A serine on a strand of the target lies between an arginine-rich loop and a helix, and the starting nanobody reaches it with hydrogen bonds from both CDR1 and CDR3. The target is a PemK/MazF family toxin from an alphaproteobacterial type II toxin-antitoxin system. Nothing here is measured in a lab: every structure and every effect is a computer prediction.

Target: MTFEPFDVVVLPFPYSDRLAEKRRPALVVSAAGMGASLERLWVAMITTDRDRRLFGDASIGDPDAAGLPAASIIRASKIATIELTHVVRRAGRLATADQDAARLALKACAGF

Starting nanobody: EVQLVESGGGLVQAGGSLRLSCVASGIILGDYQSAWYRQPPGNERDWVATIIWRLSASADSVKGRFTVSRDNAKNTLYLQMNSLEPEDTATYYCWDGYNRIWGQGTLVTVSS

Computed backbone of the complex, before any changes:
């Protein structure tokens, strides 16, 4: 299964003292070829609107398209490499306006 | 009182230009996500342009004609609209992504 940039995926996150998984959304920011070739994705974390805003945050204007139950933020300053096998499912895909906001936020944080 | 107030709308002939302003009070626009949307008569609200930090993007339908900018000293977001077409006729709304606050809108009418 391939994932494209701006897909929203759900992945489990283990707790520090037990293997209790907490599923959370993340934004795919890597090219589909990277996932196919290396079985890895780069993801930006997605968090709730109640979180403190940081540089490079972008609010998701259409959470329904993204498959998100609540108002959420793309935190472009928090990028992780994840193994493809850790992806639980694809929840949705950012709407066009949100994809463009994400591109700007990622560029701002990456320095390109 | 927290609000966004748009101004600069009006009647303009096709091919003309307008500059819209959105003054924020009670909040700081800062380097966070700010955007312009528009609602054509009888249609849904469409994304026009977004600025995050010093980077901006615009919808394909206005690319090369509309430019979003921000003056943080004046806490004001701008939309420079050039080469206006009758299809640009809409109420234009300012949006603050941090607080998810909308302005009241300013009407732009482009005559043929």
């Amino acid at each position: 299964m391939t994932f494209e940039p701006f897909d929203v995926v759900v992945l489990p996150f283990p707790y520090s003292d037990r293997l209790a998984e907490k599923r959370r959304p993340a934004l795919v920011v890597s090219a589909a070829g990277m996932g196919a070739s290396l079985e890895r994705l780069w993801v930006a974390m997605i968090t709730t609107d109640r979180d403190r805003r940081l540089f490079g945050d972008a609010s998701i204007g259409d959470p329904d398209a993204a498959g998100l139950p609540a108002a959420s933020i793309i935190r472009a300053s928090k990028i992780a490499t994840i193994e493809l096998t850790h992806v639980v499912r694809r929840a949705g895909r950012l709407a066009t306006a949100d994809q463009d906001a994400a591109r700007l936020a990622l560029k701002a944080c990456a320095g390109f | 009182e927290v609000q966004l107030v748009e101004s600069g709308g009006g009647l303009v002939q096709a091919g003309g230009s307008l500059r819209l302003s959105c003054v924020a009070s009670g909040i700081i626009l800062g380097d966070y996500q700010s955007a312009w949307y528009r609602q054509p008569p009888g249609n849904e609200r469409d994304w026009v342009a977004t600025i995050i930090w010093r980077l901006s993007a615009s919808a394909d339908s206005v690319k090369g004609r509309f430019t979003v900018s921000r003056d943080n000293a004046k806490n004001t977001l701008y939309l420079q609209m050039n080469s206006l077409e009758p299809e640009d006729t809409a109420t234009y709304y300012c949006w603050d992504g941090y607080n998810r606050i909308w302005g009241q809108g300013t009407l732009v009418t482009v005559s043929s």

Numbering runs sequentially along each chain, without an antibody scheme. The serine is target Ser59, met by binder Gln33 and Gly97. Binder Tyr32 and Tyr98 rest against Arg53 in the target's loop, while framework Trp47 and CDR2 cover the helix around target Leu104. Each candidate makes one or more swaps in the working design, the best one so far.

## Candidate 1: S56Y+A57V+Y98W

In CDR2, Ser56 grazes target Leu104 and Ala57 rests on it. In CDR3, Tyr98 lies against target Arg53 and hydrogen-bonds to it through its own backbone. The predicted annotation for the trio is affinity-enhancing, and it becomes the working design.

Trp98 spreads across target Arg50, Arg52, Arg53 and Ile73, its backbone now bonding to Arg50. Val57 adds target Asp100, Tyr56 stays peripheral, and binder Tyr32 gains contacts with target Ala58 and Ser59. A broad indole suits the flat faces of arginines, but the swaps arrive together, so none can claim the gain.

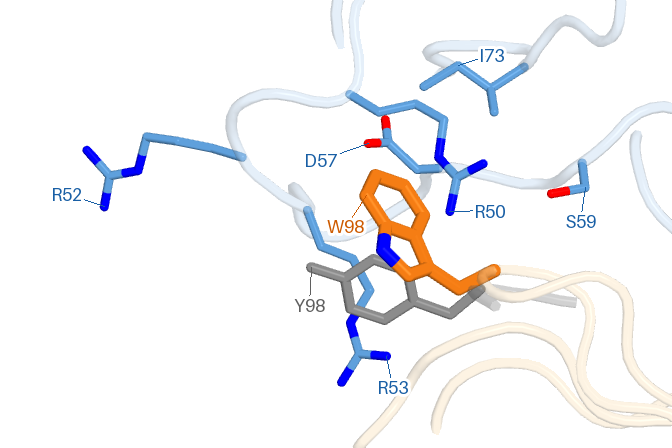
Y98W, with the old side chain gray and the new one orange, among target residues in blue, including Arg50, Arg52, Arg53 and Ile73. The close-ups each come from a single predicted structure, whose polar contacts are dashed; the description keeps to bonds found in a majority of the models.

## Candidate 2: R100Y

Arg100 in CDR3 hydrogen-bonds to the target backbone at Ile60 and Ser72 and touches Ala71, close to the like charge of target Arg50. If R100Y is introduced, the predicted verdict for binding is essentially no change, so arginine stays.

Tyrosine keeps those bonds and lies against target Arg50, Ser59, Ile60 and Ala71. Relief from charge repulsion may be offset elsewhere, where contacts are both gained and lost.

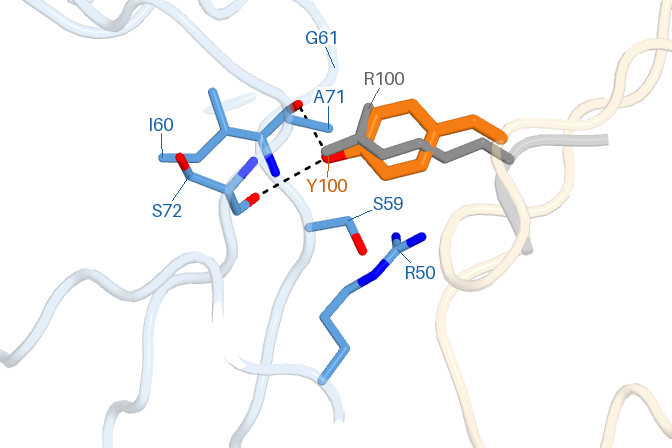
R100Y beside target Arg50, Ile60, Ala71 and Ser72.

## Candidate 3: G30A

Gly30 in CDR1 only brushes target Arg53. Owing to G30A, the modelled complex weakens, and the swap is dropped.

Ala30 makes no lasting contact, and nearby binder Tyr32 loses its hold on target Asp57, Ala58 and the Ser59 backbone. Glycine may permit a loop shape that a methyl group disfavors.

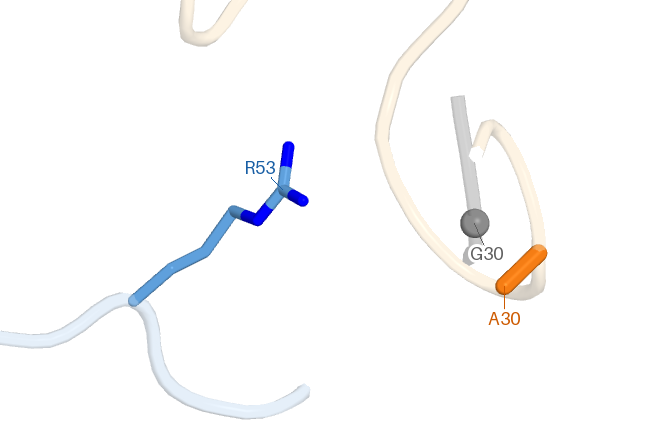
G30A near target Arg53.

## Candidate 4: Y32D

Tyr32 in CDR1 nestles against target Arg53, Asp57 and Ala58 and hydrogen-bonds to both the backbone and side chain of Ser59. From what the model says, Y32D likely diminishes binding greatly. Tyrosine stays.

Asp32 forms a salt bridge with Arg53 but reaches none of the strand residues. A charge pair is apparently poor payment for a ring long enough to span loop and strand.

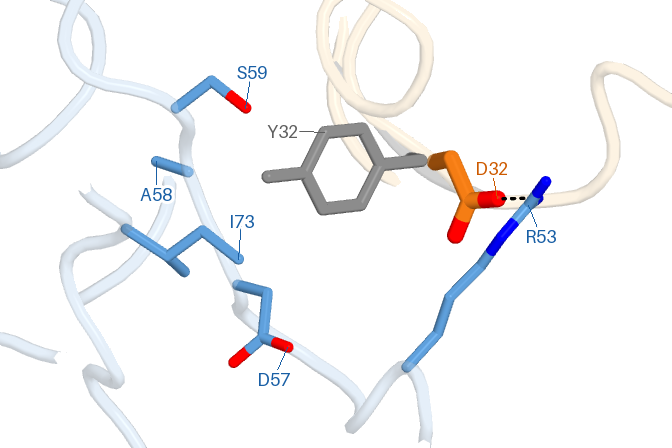
Y32D with target Arg53, Asp57, Ala58 and Ser59.

## Candidate 5: L55T

Leu55 in CDR2 leans on Lys107 and Ala108 of the target helix. The computed annotation for L55T is affinity-reducing, so leucine is kept.

Thr55 loses both partners and merely skims target Leu104. Threonine is shorter and more polar, and probably cannot cover this patch.

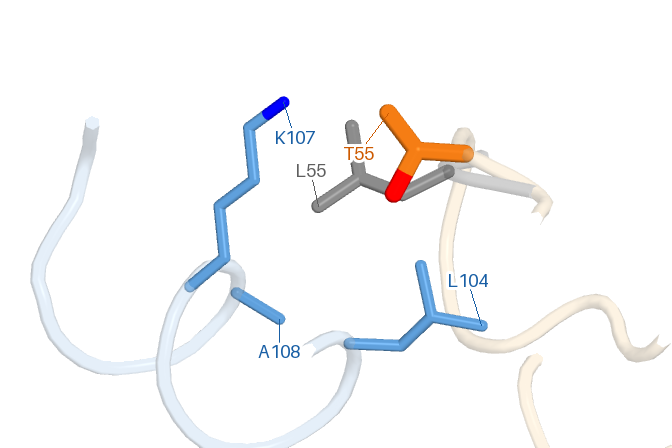
L55T facing target Leu104, Lys107 and Ala108.

## Candidate 6: I51V

Ile51 in CDR2 has only marginal contact with target Leu104. With I51V introduced, binding is expected to stay about the same, and the working design stands.

Valine is equally marginal, which suggests that the missing methyl group does little at the interface.

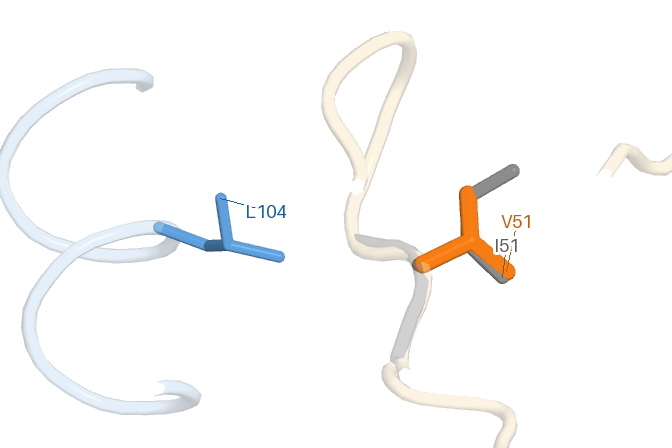
I51V near target Leu104.

## Candidate 7: L55R

This swap replaces binder Leu55, on target Lys107 and Ala108, with a long, charged side chain. The complex is predicted to weaken owing to L55R, which is set aside.

Arg55 still touches Lys107 and finds a hydrogen bond to the backbone of target Phe112, but leaves Ala108. Lost nonpolar contact and a positive charge beside lysine plausibly outweigh the new bond.

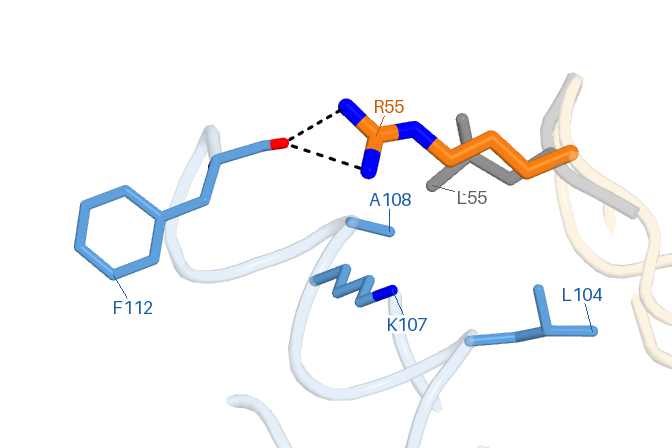
L55R with target Lys107, Ala108 and Phe112.

## Candidate 8: Y56M

Tyr56 in CDR2 sits at the fringe of target Leu104. According to the model, Y56M likely has no real effect on binding, and it is not adopted.

Methionine remains at the fringe, so there may be little for either side chain to do. Binder Thr50 also slips off Leu104, without apparent cost.

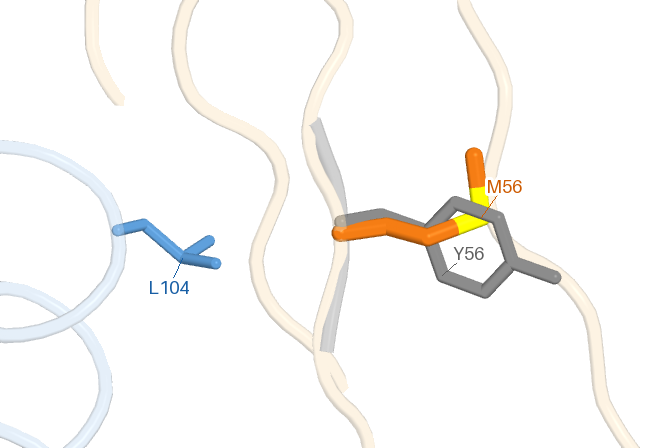
Y56M near target Leu104.

## Candidate 9: Y56G

Here binder Tyr56, hardly in contact with target Leu104, loses its whole side chain. The predicted annotation for Y56G is affinity-neutral, and the working design is unchanged.

Gly56 still grazes Leu104. Binder Tyr32 gives up the same contacts as with G30A but gains a hydrogen bond to the backbone of target Arg53. That may compensate, or those losses may not be what makes G30A costly.

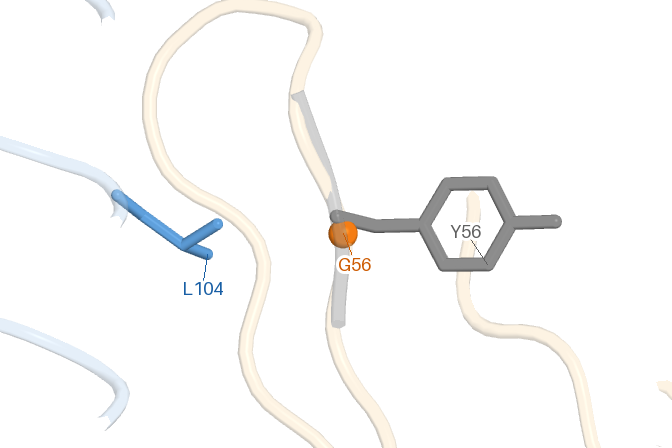
Y56G beside target Leu104.

## Candidate 10: R100I

Binder Arg100 bonds to the backbone of target Ile60 and Ser72 and rests on Ala71. If R100I is introduced, the computed verdict for binding is impairment, so arginine remains.

Isoleucine only skims target Arg50 and Ala71, and binder Tyr32 loses some of its strand contacts. Compare tyrosine at position 100, which also removes the charge but keeps the hydrogen bonds and is tolerated. Reaching the target backbone with a polar tip seems to matter more than charge.

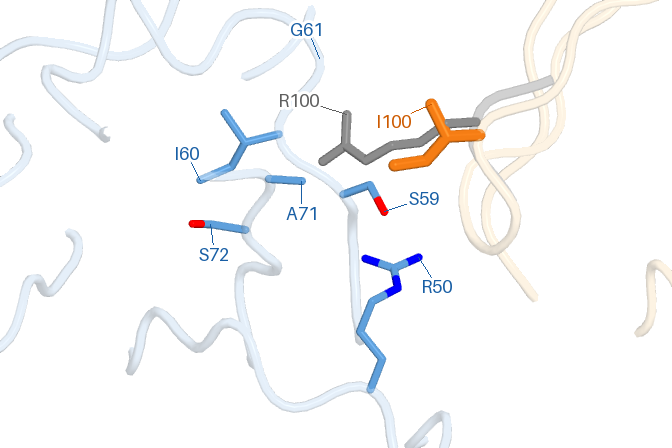
R100I among target Arg50, Ile60, Ala71 and Ser72.

## Candidate 11: Y56W

Binder Tyr56, with its faint touch on target Leu104, gives way to a larger ring system. With Y56W, the modelled complex holds about as before, and the swap is not carried forward.

Tryptophan engages Leu104 no more than tyrosine does, so extra bulk here apparently finds nothing to cover.

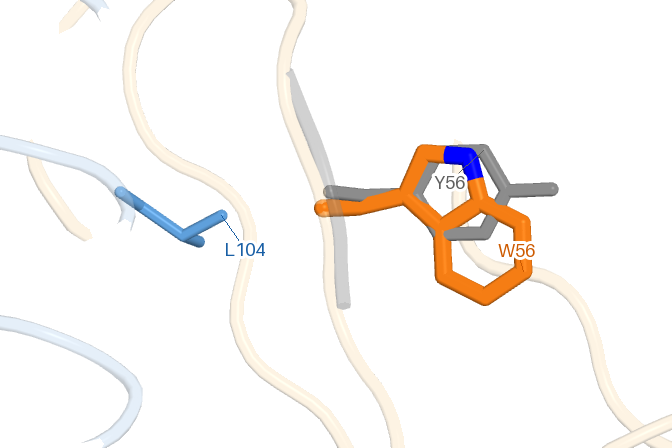
Y56W alongside target Leu104.

## Candidate 12: Y32N+I51L+N99W

Binder Tyr32 spans target Arg53, Asp57, Ala58 and Ser59, while Ile51 brushes target Leu104 and CDR3's Asn99 brushes target Arg50. From what the model says, this combination likely diminishes binding severely, and it is discarded.

The nanobody cannot be placed reliably, so there are no new contacts to read. Losing Tyr32 is a reasonable suspect given Y32D, though the other swaps may contribute.

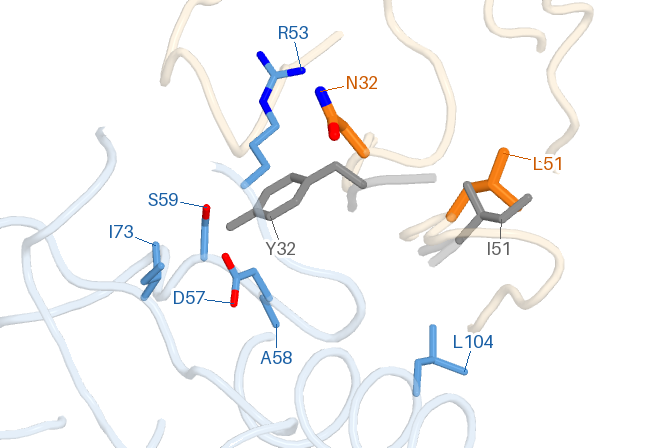
Y32N and I51L with target Arg53, Asp57, Ala58, Ser59 and Leu104.

## Candidate 13: L29F+I52G+V57I

Leu29 in CDR1 grazes target Arg53. In CDR2, Ile52 fits against target Ala101, Leu104 and Ala105, and Val57 against target Asp100 and Leu104. The predicted annotation is strongly affinity-reducing, and none of these swaps is kept.

No trustworthy arrangement of the complex emerges. Removing the Ile52 side chain could leave a gap over the nonpolar helix face, but that effect is not isolated.

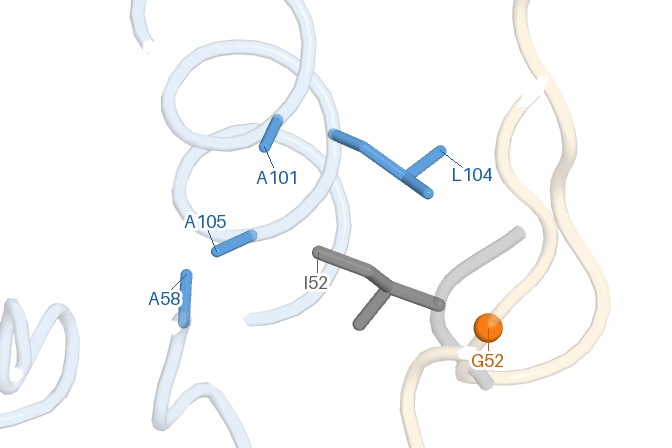
I52G facing target Ala58, Ala101, Leu104 and Ala105.

## Candidate 14: V57S

Binder Val57 presses against Asp100 and Leu104 on the target helix. If V57S is introduced, the predicted verdict for binding is improvement, and this becomes the working design.

Ser57 trades that packing for a hydrogen bond to Asp100. A carboxylate is probably better served by a hydroxyl donor than by methyl groups that screen it from water.

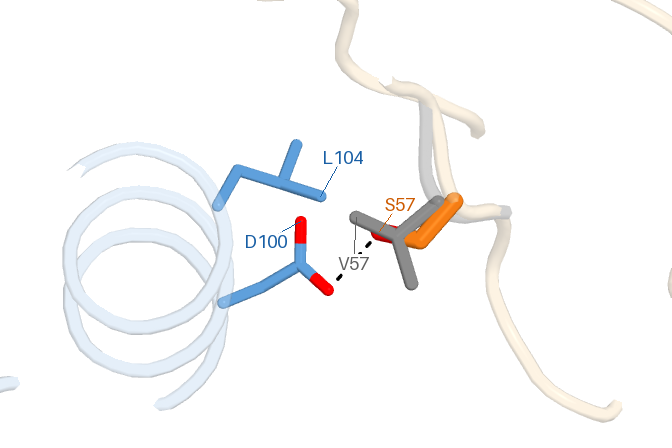
V57S beside target Asp100 and Leu104.

## Candidate 15: G30T+T50K+N99S

Binder Gly30 and Asn99 lightly touch target Arg53 and Arg50, respectively, and Thr50 in CDR2 sits on target Leu104. Owing to these swaps, the modelled complex weakens sharply, and all are dropped.

The nanobody docks differently: Thr30 meets target Pro69, Lys50 has no stable partner, and Ser99 skims target Thr48 and Arg50. Lysine may fit poorly against leucine, and replacing Gly30 is already suspect, but the causes cannot be separated.

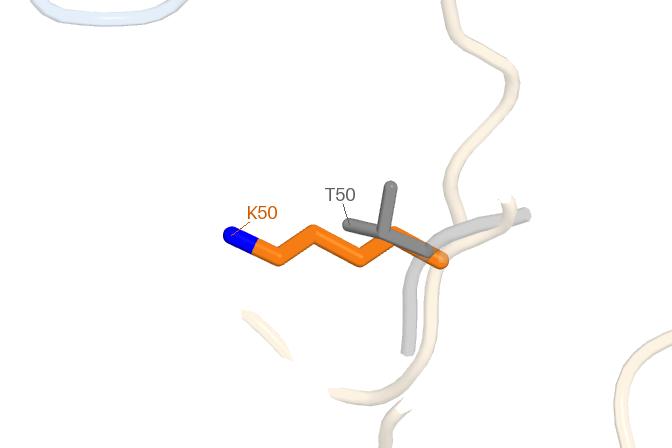
T50K, with the old binder laid onto the new pose and no target residue close enough to draw.

## Candidate 16: S57I

Binder Ser57 hydrogen-bonds to target Asp100. The model indicates that S57I likely diminishes binding, so serine stays.

Isoleucine lies against target Asp100 and Leu104 as valine does, without the bond. This supports the idea that a polar partner is worth more here than added packing.

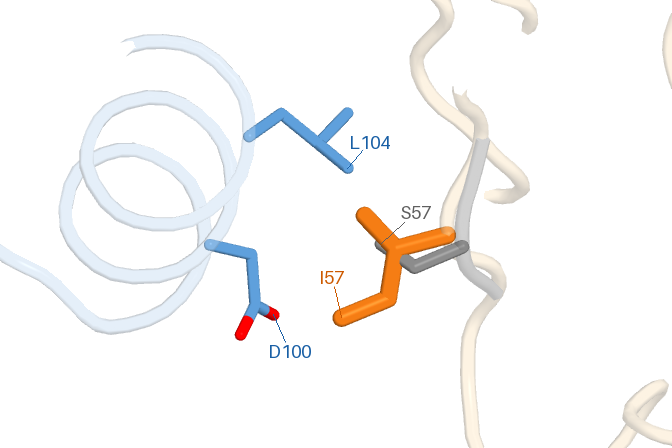
S57I with target Asp100 and Leu104.

## Candidate 17: L55F

Binder Leu55, covering target Lys107 and Ala108, is exchanged for an aromatic residue. The computed annotation for L55F is affinity-reducing, and leucine is retained.

Phenylalanine touches the same residues, so the contacts alone do not explain the loss. Taken with threonine and arginine, it suggests that leucine's size and shape matter along with its nonpolar character.

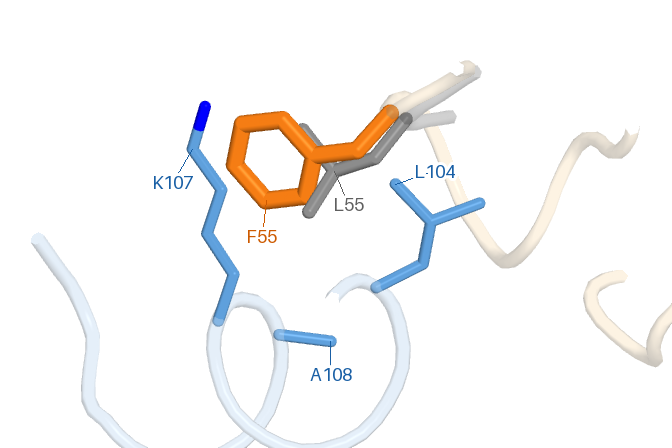
L55F against target Lys107 and Ala108.

## Candidate 18: S57A

This swap removes only the hydroxyl of binder Ser57, the partner of target Asp100. If S57A is introduced, the expected verdict for binding is impairment. Serine is kept.

Ala57 rests on target Leu104 and offers Asp100 no bond. Since alanine is also small, serine's advantage most likely comes from its hydroxyl.

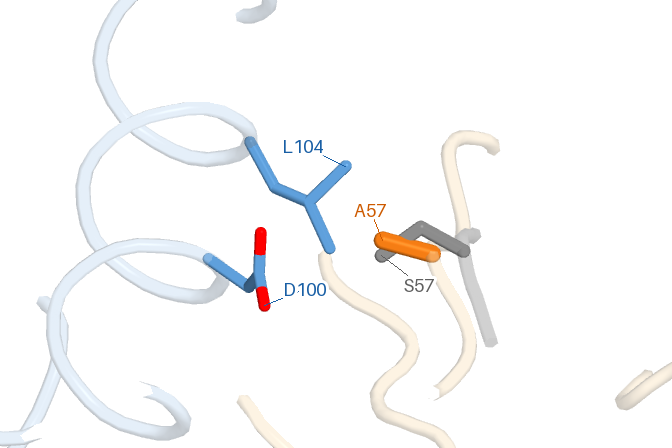
S57A near target Asp100 and Leu104.

## Candidate 19: Y56S

Binder Tyr56, still at the edge of target Leu104, returns to its starting identity. Owing to Y56S, the predicted complex strengthens, and the swap joins the working design.

Ser56 is just as peripheral, although framework Trp47 gains contact with target Thr96. Local contacts do not explain the gain, and smallness alone seems insufficient, since glycine is neutral when its neighbor is Val57. A subtle adjustment of CDR2 is possible.

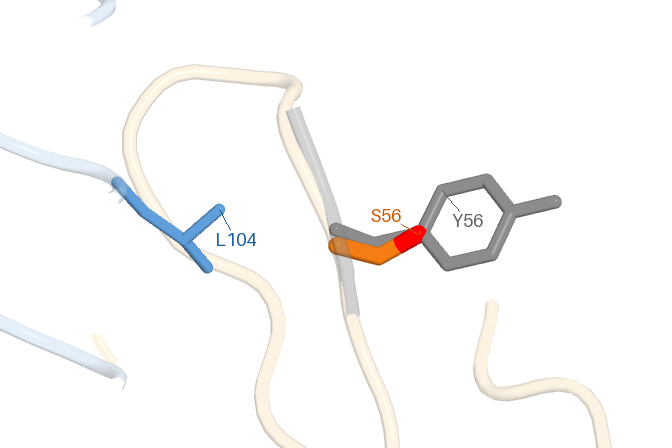
Y56S next to target Leu104.

## The final design

Candidate 19 is the best overall: EVQLVESGGGLVQAGGSLRLSCVASGIILGDYQSAWYRQPPGNERDWVATIIWRLSSSADSVKGRFTVSRDNAKNTLYLQMNSLEPEDTATYYCWDGWNRIWGQGTLVTVSS

It differs from the start only by A57S+Y98W, yet it is predicted to bind far better, with a confidently modelled interface.

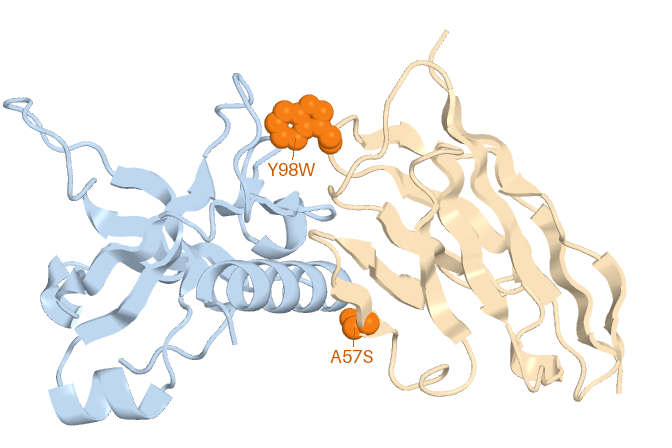
The whole final complex, with the target pale blue, the binder pale orange and the side chains that differ from the start as orange spheres.

## What this target wants

Around target Ser59, the predictions favor hydrogen bonds, many to the target backbone. Binder Tyr32 supplies a ring and a hydroxyl, supported by Gln33 and the Gly97 backbone. Binder position 100 does best with a long, polar-tipped side chain, either arginine or tyrosine. Against the arginine-rich loop, the favored design places Trp53 and Trp98, although neither is tested alone.

Along the helix, the predictions favor nonpolar cover from binder Trp47, Ile52 and Leu55, together with a serine at position 57 to bond with target Asp100. Binder position 51 accepts valine, and position 56 tolerates varied side chains, with serine preferred to tyrosine in the final setting.

They disfavor short polar replacements for binder Tyr32, alanine at 30, isoleucine at 100, nonpolar residues at 57, and threonine, arginine or phenylalanine at 55. Glycine at 52 and lysine at 50 also deserve caution, though the evidence against them comes only from combined swaps.